# Designing a nanobody against a Sulfurovum DUF4435 protein

The target, a DUF4435 domain-containing protein from Sulfurovum (possibly a single domain of it): MSLRIFVEGNDDKNFIVSILNDLKSKQMIIVAENTNFNNYIEVMGSKKNLLDSAHDKYKKISSKINFEIKRSLFIFDCDFVKDDNDCNGMEKSKECFDTLIENLKWKIDIDVHIFNRNLDYFLIETIKDKECYEHFDNLVTCLEVESVKPNKKPIANLYRDLYPYPKFDFNHPHFDEFKTKLQNLFEETP

The starting nanobody: QVQLQESGGGLVQAGDSLRLSCAASGRTSSIYAMGWFRQAPGKEREFVAASISKTYYADSVKGRFTISRNNAKNTVYLQMNSLKPEDTAVYYCVASNSYRKLYYSKPGEYNYWGQGTQVTVSS

Here is the predicted structure of the unmutated complex.
Amino acid sequence: MSLRIFVEGNDDKNFIVSILNDLKSKQMIIVAENTNFNNYIEVMGSKKNLLDSAHDKYKKISSKINFEIKRSLFIFDCDFVKDDNDCNGMEKSKECFDTLIENLKWKIDIDVHIFNRNLDYFLIETIKDKECYEHFDNLVTCLEVESVKPNKKPIANLYRDLYPYPKFDFNHPHFDEFKTKLQNLFEETP
Amino acid sequence: QVQLQESGGGLVQAGDSLRLSCAASGRTSSIYAMGWFRQAPGKEREFVAASISKTYYADSVKGRFTISRNNAKNTVYLQMNSLKPEDTAVYYCVASNSYRKLYYSKPGEYNYWGQGTQVTVSS
Repeated sequence: MSLRIFVEGNDDKNFIVSILNDLKSKQMIIVAENTNFNNYIEVMGSKKNLLDSAHDKYKKISSKINFEIKRSLFIFDCDFVKDDNDCNGMEKSKECFDTLIENLKWKIDIDVHIFNRNLDYFLIETIKDKECYEHFDNLVTCLEVESVKPNKKPIANLYRDLYPYPKFDFNHPHFDEFKTKLQNLFEETP
Repeated sequence: QVQLQESGGGLVQAGDSLRLSCAASGRTSSIYAMGWFRQAPGKEREFVAASISKTYYADSVKGRFTISRNNAKNTVYLQMNSLKPEDTAVYYCVASNSYRKLYYSKPGEYNYWGQGTQVTVSS
């Protein structure tokens, strides 16, 4: 097992497994038939934990760097700029990731994908061409959502009605960059 | 999905300075690396400089060229000092949606390429 994927939470892990199974079924990645993608994925519990170079999960993996683990992909949300966190927003998220990688000092292939705001907003991009998108954008703007899980669920529910779990619209071009990063992890090393 | 537009090229004399600019537009939130390659007539594309987590330079330009980046404007700059006739080339702005720092000098690591801007250094 020559790669690791680091994610914030179990929802992220489940999403990654779903898209990897789709890529496998389309022969866009080549893996053994009985491959369990969960074995490649480390759930860090939070963005703070994922960006903490001193976290115990990183210390454990560092002993395997360069001989067992040759590639890694970090996946997390940039979250909202309004939230009270030093690493929120795309620019600050990239800066905090740079600091993480400098402190880890791993000499392997490292890549990152930072979802703009969060995974739900990433998925919503795939329905922008649909009649409902403008209503969602206006509602979020109007409400100035500060927190509160119930206020964010209506568009996630619309997405789930269109694509009942475990389905997603993985053919949508919005996924292309992310799918390419996943494919790169499973390429043979030159 | 990302467009790169270079500017600032031209004809100069040996010893002069020139500053290239490259503005990115489109889905710029997916850009993790920006940089410069160059291609002289009859030669292959050559790495010049990259801005990722740190700055990286080809040995031939180290100390003379400086790459800088304004993330808010999605713009990268190449300050070229003490120009030599050997620096004559088309300079290409490049960008990558990947953070693969081990491969920064490889042209295949860059998803997006500008049209190029001509820099000519006369003796």

The site spans a helical stretch of the target from Met90 to Glu102, a loop and strand from Lys107 to Ile114, and helical residues around Glu177 and Lys181. It mixes hydrophobic side chains with many charged ones. The nanobody meets it mainly through CDR1 and CDR3.

All structures and outcomes here come from a structural model, so they are plausible predictions that no experiment has checked. Residues are numbered sequentially along each chain, with no antibody numbering scheme. Every mutation is made in the nanobody, and each design is compared with the current lead, initially the starting sequence.

## 1. What does Lys54→Arg do in CDR2?

This design is expected to be a much weaker binder. Lys54 only grazes the target's Glu102, yet with arginine the model finds no reliable pose. Arginine keeps the positive charge in a bulkier group, and so marginal a contact does not explain the loss. The starting sequence remains the current lead.

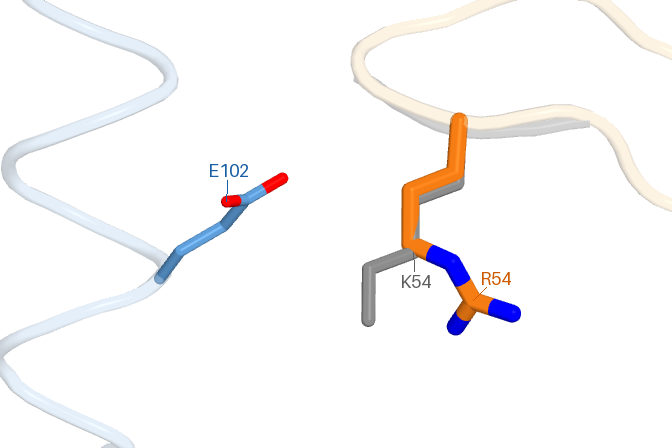
Lys54→Arg overlaid on the earlier pose near the target's Glu102, with the old side chain gray, the new one orange and target residues blue. The close-ups each come from a single predicted structure, whose polar contacts are dashed; the text counts only contacts that most of the models share.

## 2. How does Tyr103→His in CDR3 fare?

Computed binding goes down. Tyr103 lies at the edge of the interface, just reaching the target's Asp109, and the histidine design has no dependable placement. The larger ring may help support the loop, though the contacts do not show this. Tyrosine stays.

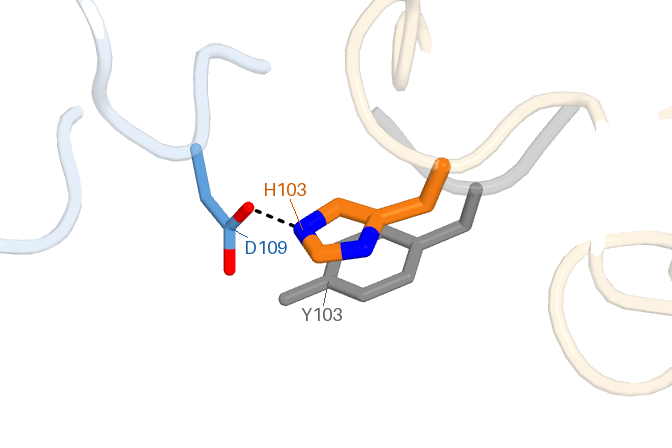
Tyr103→His beside the target's Asp109.

## 3. What follows from Ser53→Tyr + Ser98→Thr?

The design is predicted to bind more tightly and becomes the current lead. In CDR2, Ser53 hardly reaches the target's Asp98 and Glu102, whereas tyrosine rests against both and against Ile101. A broad ring suits this helix face, since it can cover hydrophobic carbon while presenting a hydroxyl to polar surroundings.

In CDR3, Thr98 turns a faint contact with the target's Asp111 into a hydrogen bond. The nanobody's Tyr99 also gains packing on target Ile110, and its Lys101 bonds to the backbone of target Trp106. Either mutation, or both, could supply the gain.

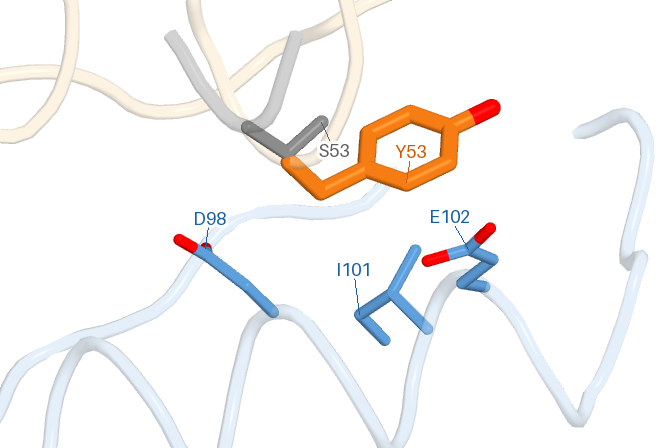
Ser53→Tyr with the target's Asp98, Ile101 and Glu102.

## 4. What happens with Leu102→Ile in CDR3?

Computed binding falls sharply, and the mutation is dropped. Leu102 lies against the target's Ile108 and Asp109, but its isomer yields no convincing complex. Isoleucine is similarly hydrophobic but branches closer to the backbone, which may be awkward for the loop in this particular sequence.

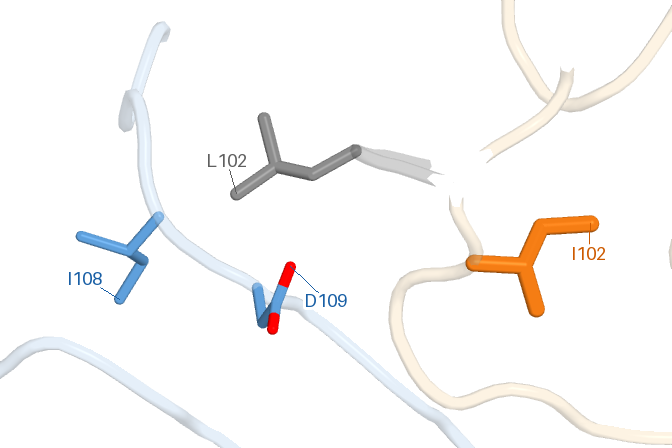
Leu102→Ile overlaid on the earlier pose, with the target's Ile108 and Asp109.

## 5. What is the effect of Leu102→Asn?

This design is expected to be a stronger binder and takes over as the current lead. Asparagine replaces leucine's packing with hydrogen bonds to the target's Asp109 and the backbone of its Lys107. An amide can both donate and accept such bonds, which plausibly suits this polar stretch. Elsewhere, the nanobody's Lys101 settles against target Lys107, while its Ala72 loses a backbone hydrogen bond to target Glu91.

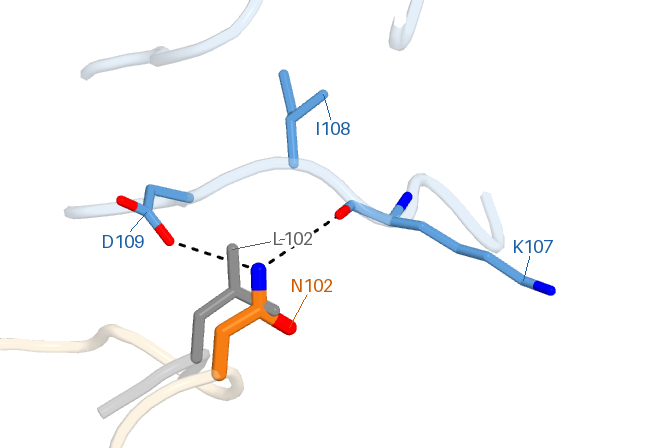
Leu102→Asn with the target's Lys107, Ile108 and Asp109.

## 6. What does Tyr53→Ser do in CDR2?

The design is predicted to bind far more weakly, so Tyr53 stays. Serine is too short to cover the target's Asp98, Ile101 and Glu102 as the ring does, and no reliable pose emerges. Because Thr98 is still in the nanobody, this reversal shows that the current lead depends on the tyrosine. It leaves threonine's own contribution open.

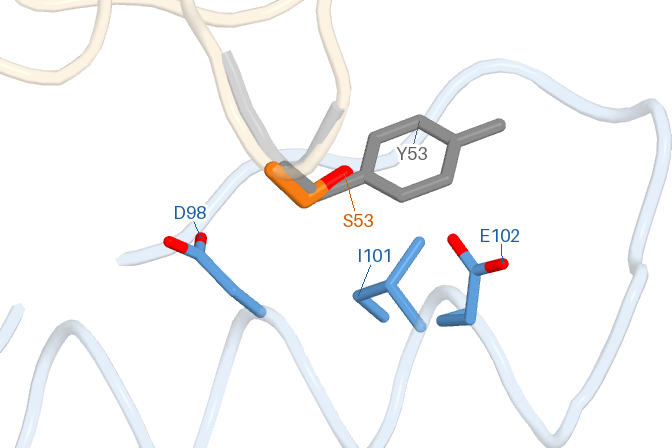
Tyr53→Ser overlaid on the earlier pose, with the target's Asp98, Ile101 and Glu102.

## 7. How does Ile52→Leu + Tyr53→Ser + Asn102→Asp compare?

A much weaker binder is expected, and none of these mutations is kept. The model cannot place the design with confidence. Ile52 only brushes the target's Asp98, while aspartate at nanobody position 102 would trade a hydrogen bond donor for a negative charge beside target Asp109. That looks unfavorable, but losing Tyr53 is already enough for a large drop, so its partners cannot be judged separately.

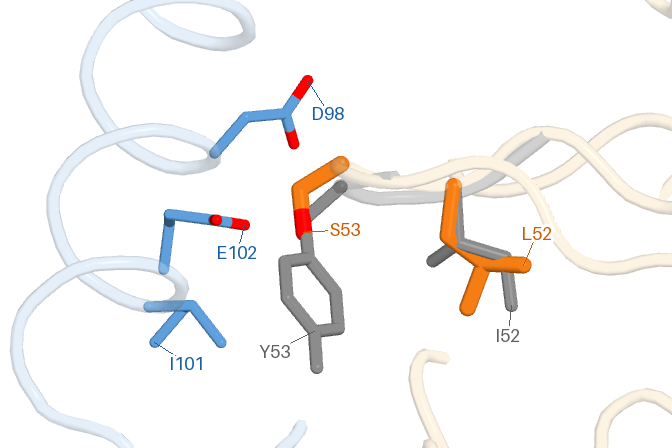
Ile52→Leu and Tyr53→Ser overlaid on the earlier pose, with the target's Asp98, Ile101 and Glu102.

## 8. What comes of Ser29→Lys + Tyr32→His in CDR1?

Computed binding drops steeply, and the current lead stands. Ser29 sits against the target's Met90 and bonds through its backbone to target Lys94. Tyr32 packs against the target's Lys94, Val112 and Ile114 and hydrogen bonds to the backbone of Ile114. The mutated design has no trustworthy pose. The new lysine could repel Lys94, or histidine could be too short to do tyrosine's job, and the pair cannot distinguish these possibilities.

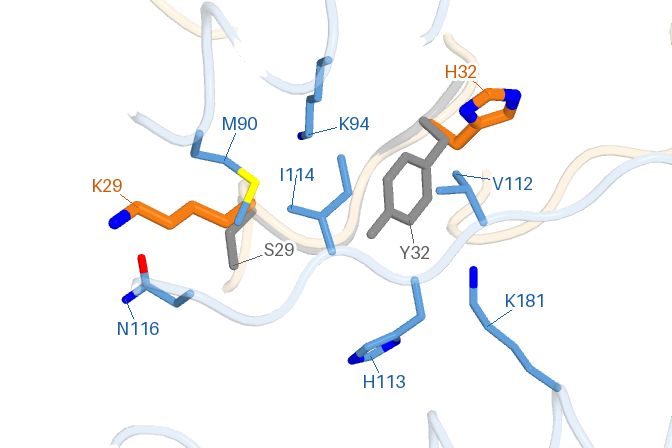
Ser29→Lys and Tyr32→His overlaid on the earlier pose, with target residues including Met90, Lys94, Val112 and Ile114.

## 9. What about Tyr32→Phe?

This design is predicted to bind much more weakly and is set aside. Phenylalanine keeps the ring and removes only the hydroxyl, yet the model no longer settles on a pose. The likely reason is the lost hydrogen bond to the backbone of target Ile114, which may fix the ring in place among Lys94, Val112 and Ile114.

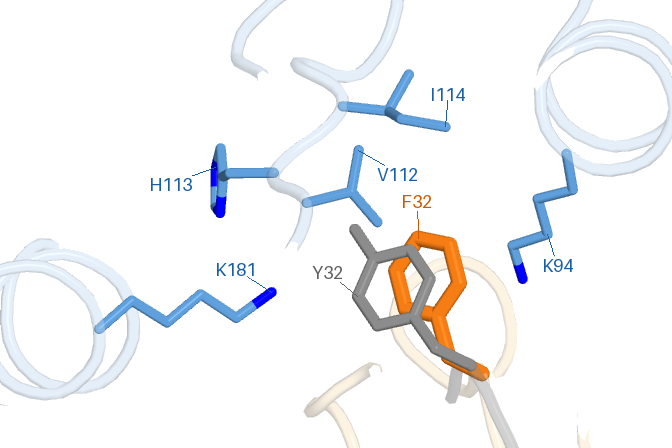
Tyr32→Phe with target residues including Lys94, Val112 and Ile114.

## 10. How does Tyr99→Pro in CDR3 fare?

Computed binding goes down a long way, so tyrosine is retained. Tyr99 nestles between the target's helix and strand, touching Phe97, Ile101, Ile110, Asp111 and Val112. It hydrogen bonds to target Asp98 and, through its backbone, to Asp111. Proline lacks the aromatic ring, the hydroxyl and a backbone NH, which probably explains why no credible complex is found.

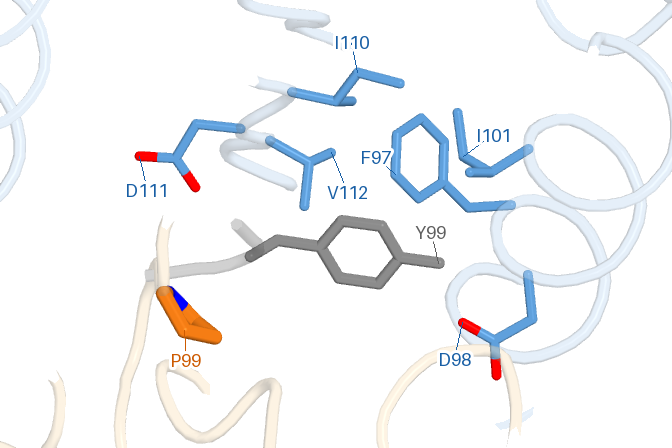
Tyr99→Pro overlaid on the earlier pose, with the target's Phe97, Asp98, Ile101 and Ile110 through Val112.

## 11. What does Arg100→Ile do in CDR3?

The result is expected to be a far weaker binder, and Arg100 stays. In the current lead, its steady contact is a hydrogen bond between its backbone and that of target Ile110. Isoleucine could in principle make this too, so the contacts do not explain why the pose becomes uncertain. Charge may matter, since the arginine forms a salt bridge with target Asp109 in the starting design.

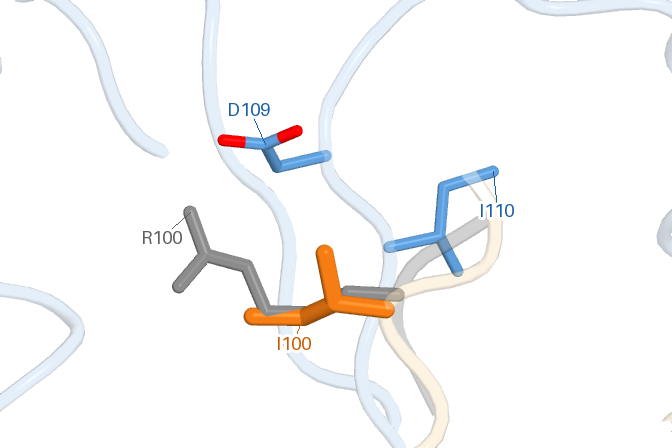
Arg100→Ile with the target's Asp109 and Ile110.

## 12. What is the effect of Tyr53→Leu?

Predicted binding is much weaker, and the current lead is unchanged. Leucine offers more hydrophobic bulk than serine, but it too gives no reliable pose. The patch formed by the target's Asp98, Ile101 and Glu102 seems to need tyrosine's reach, flat face or polar tip.

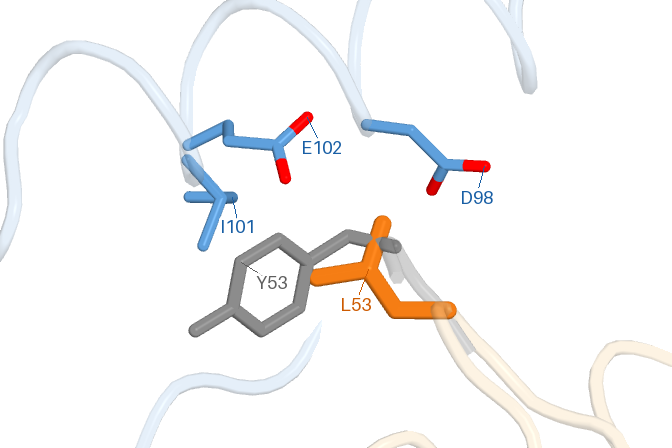
Tyr53→Leu with the target's Asp98, Ile101 and Glu102.

## 13. What follows from Tyr99→Leu + Lys101→Gln in CDR3?

The design is predicted to bind far more weakly and is not carried forward. Leu99 still touches the target's Phe97 and Val112 and keeps the backbone bond to Asp111. However, it loses the hydrogen bond to Asp98 and the packing against Ile101, Ile110 and Asp111. Gln101 bonds to the backbone of target Ile108, replacing lysine's contacts with Trp106 and Lys107. The poorly filled tyrosine site is a likely cause, although glutamine may contribute.

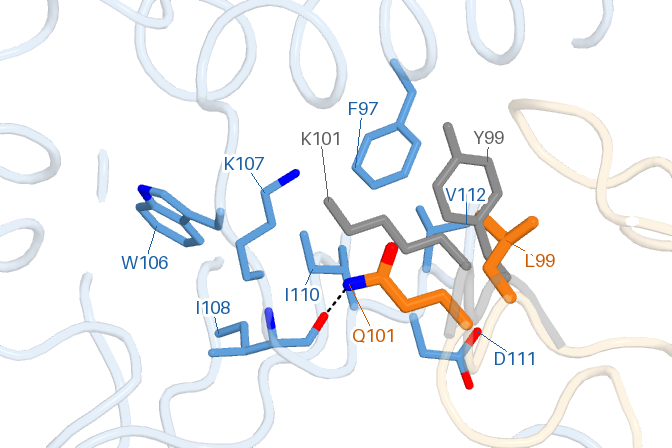
Tyr99→Leu and Lys101→Gln with target residues including Phe97, Trp106, Lys107, Ile108 and Val112.

## 14. What happens with Lys101→Pro?

Computed binding goes up greatly, making this design the current lead. Lysine's hydrogen bond to the backbone of target Trp106 and its packing against Lys107 give way to a proline ring resting on target Ile110. The nanobody's Tyr99 loses its own contact with Ile110, while its Arg100 gains one with target Asp111. Proline may hold CDR3 in a suitable shape, and it also removes a positive charge next to the target's Lys107.

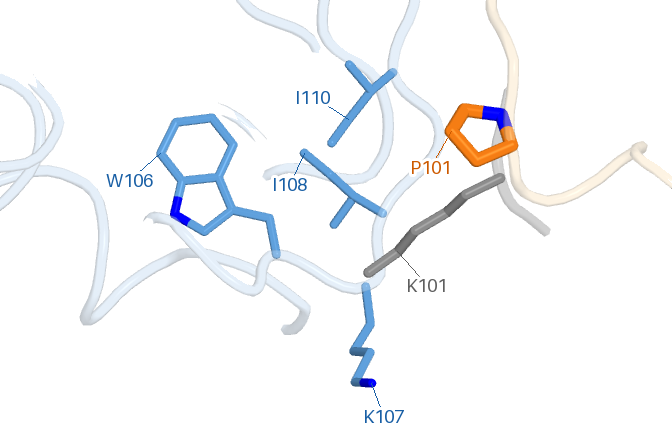
Lys101→Pro with the target's Trp106, Lys107, Ile108 and Ile110.

## 15. How does Tyr53→Ser + Lys54→Arg compare?

A much weaker binder is expected, so both mutations are discarded. Tyr53 still covers the target's Asp98, Ile101 and Glu102, while Lys54 has no lasting contact, and the mutated design cannot be placed reliably. Each mutation lowers computed binding alone in an earlier design, and Pro101 does not rescue the pair.

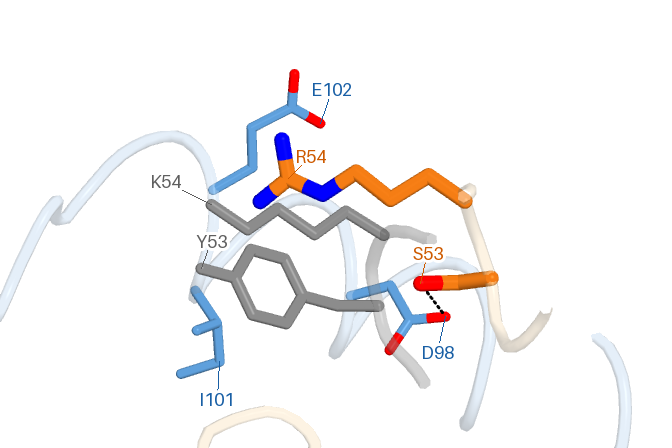
Tyr53→Ser and Lys54→Arg overlaid on the earlier pose, with the target's Asp98, Ile101 and Glu102.

## 16. What comes of Asn102→Ile + Lys106→Arg + Glu109→Gln in CDR3?

This design is predicted to bind more tightly and becomes the current lead. Asn102's hydrogen bonds to the target's Asp109 and the backbones of Lys107 and Ile108 are replaced by isoleucine packing against Ile108 and Asp109. Nanobody positions 106 and 109 make no steady target contact before or after.

Nearby, the nanobody's Arg100 regains its salt bridge with target Asp109, as its Tyr103 loses a hydrogen bond to that residue. Thr98 gains packing on target Asp111, and Tyr99 on target Ile110. No single mutation can take the credit. Ile102 fares badly in design 4, so its fit apparently depends on context, perhaps the neighboring Pro101.

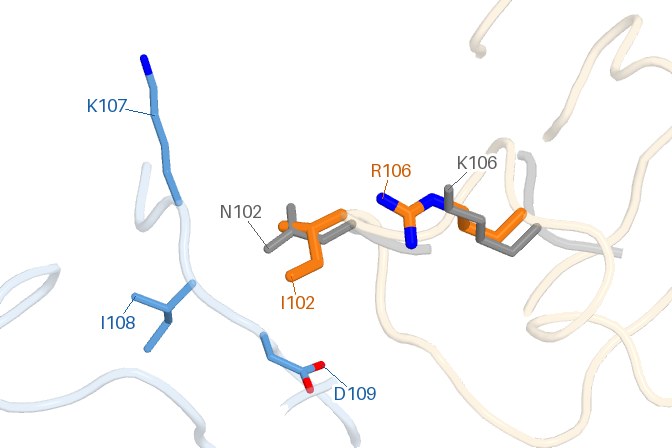
Asn102→Ile and Lys106→Arg, with the target's Lys107, Ile108 and Asp109.

## The final design and what the target favors

Design 16 is the best overall: QVQLQESGGGLVQAGDSLRLSCAASGRTSSIYAMGWFRQAPGKEREFVAASIYKTYYADSVKGRFTISRNNAKNTVYLQMNSLKPEDTAVYYCVASNTYRPIYYSRPGQYNYWGQGTQVTVSS

It carries Ser53→Tyr + Ser98→Thr + Lys101→Pro + Leu102→Ile + Lys106→Arg + Glu109→Gln. Its modelled interface is confident, and it is expected to be a much stronger binder than the starting nanobody.

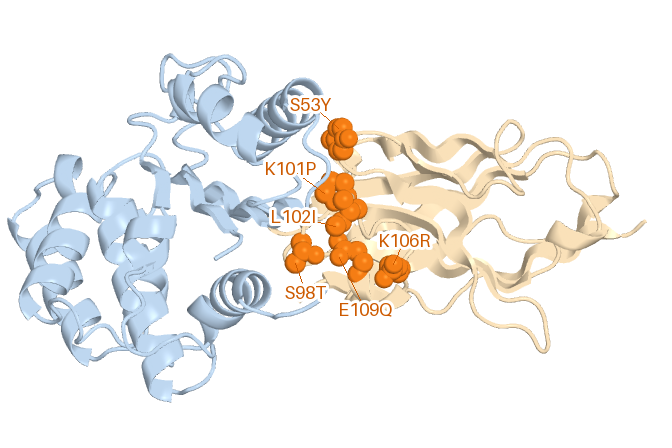
The final complex, with the target pale blue, the nanobody pale orange and side chains that differ from the start as orange spheres.

The predictions favor an interface built on three nanobody tyrosines. Tyr32 packs among the target's Lys94, Val112 and Ile114 and appears to need its hydroxyl. Tyr53 covers the helix face at target Asp98, Ile101 and Glu102. Tyr99 fills the space by target Phe97, Ile101 and Val112 while bonding to Asp98.

Along the target's strand, they favor Arg100, which pairs with the backbone of Ile110 and the charge of Asp109, followed by a compact, rigid Pro101. Position 102 can use either an amide that hydrogen bonds or a hydrophobic side chain that packs, depending on the surrounding sequence.

The predictions argue against smaller or nonaromatic replacements for the three tyrosines, and against isoleucine at position 100. They also discourage assuming that similar side chains are interchangeable: Tyr32→Phe lowers computed binding, and so do Lys54→Arg and Tyr103→His at the very edge of the interface.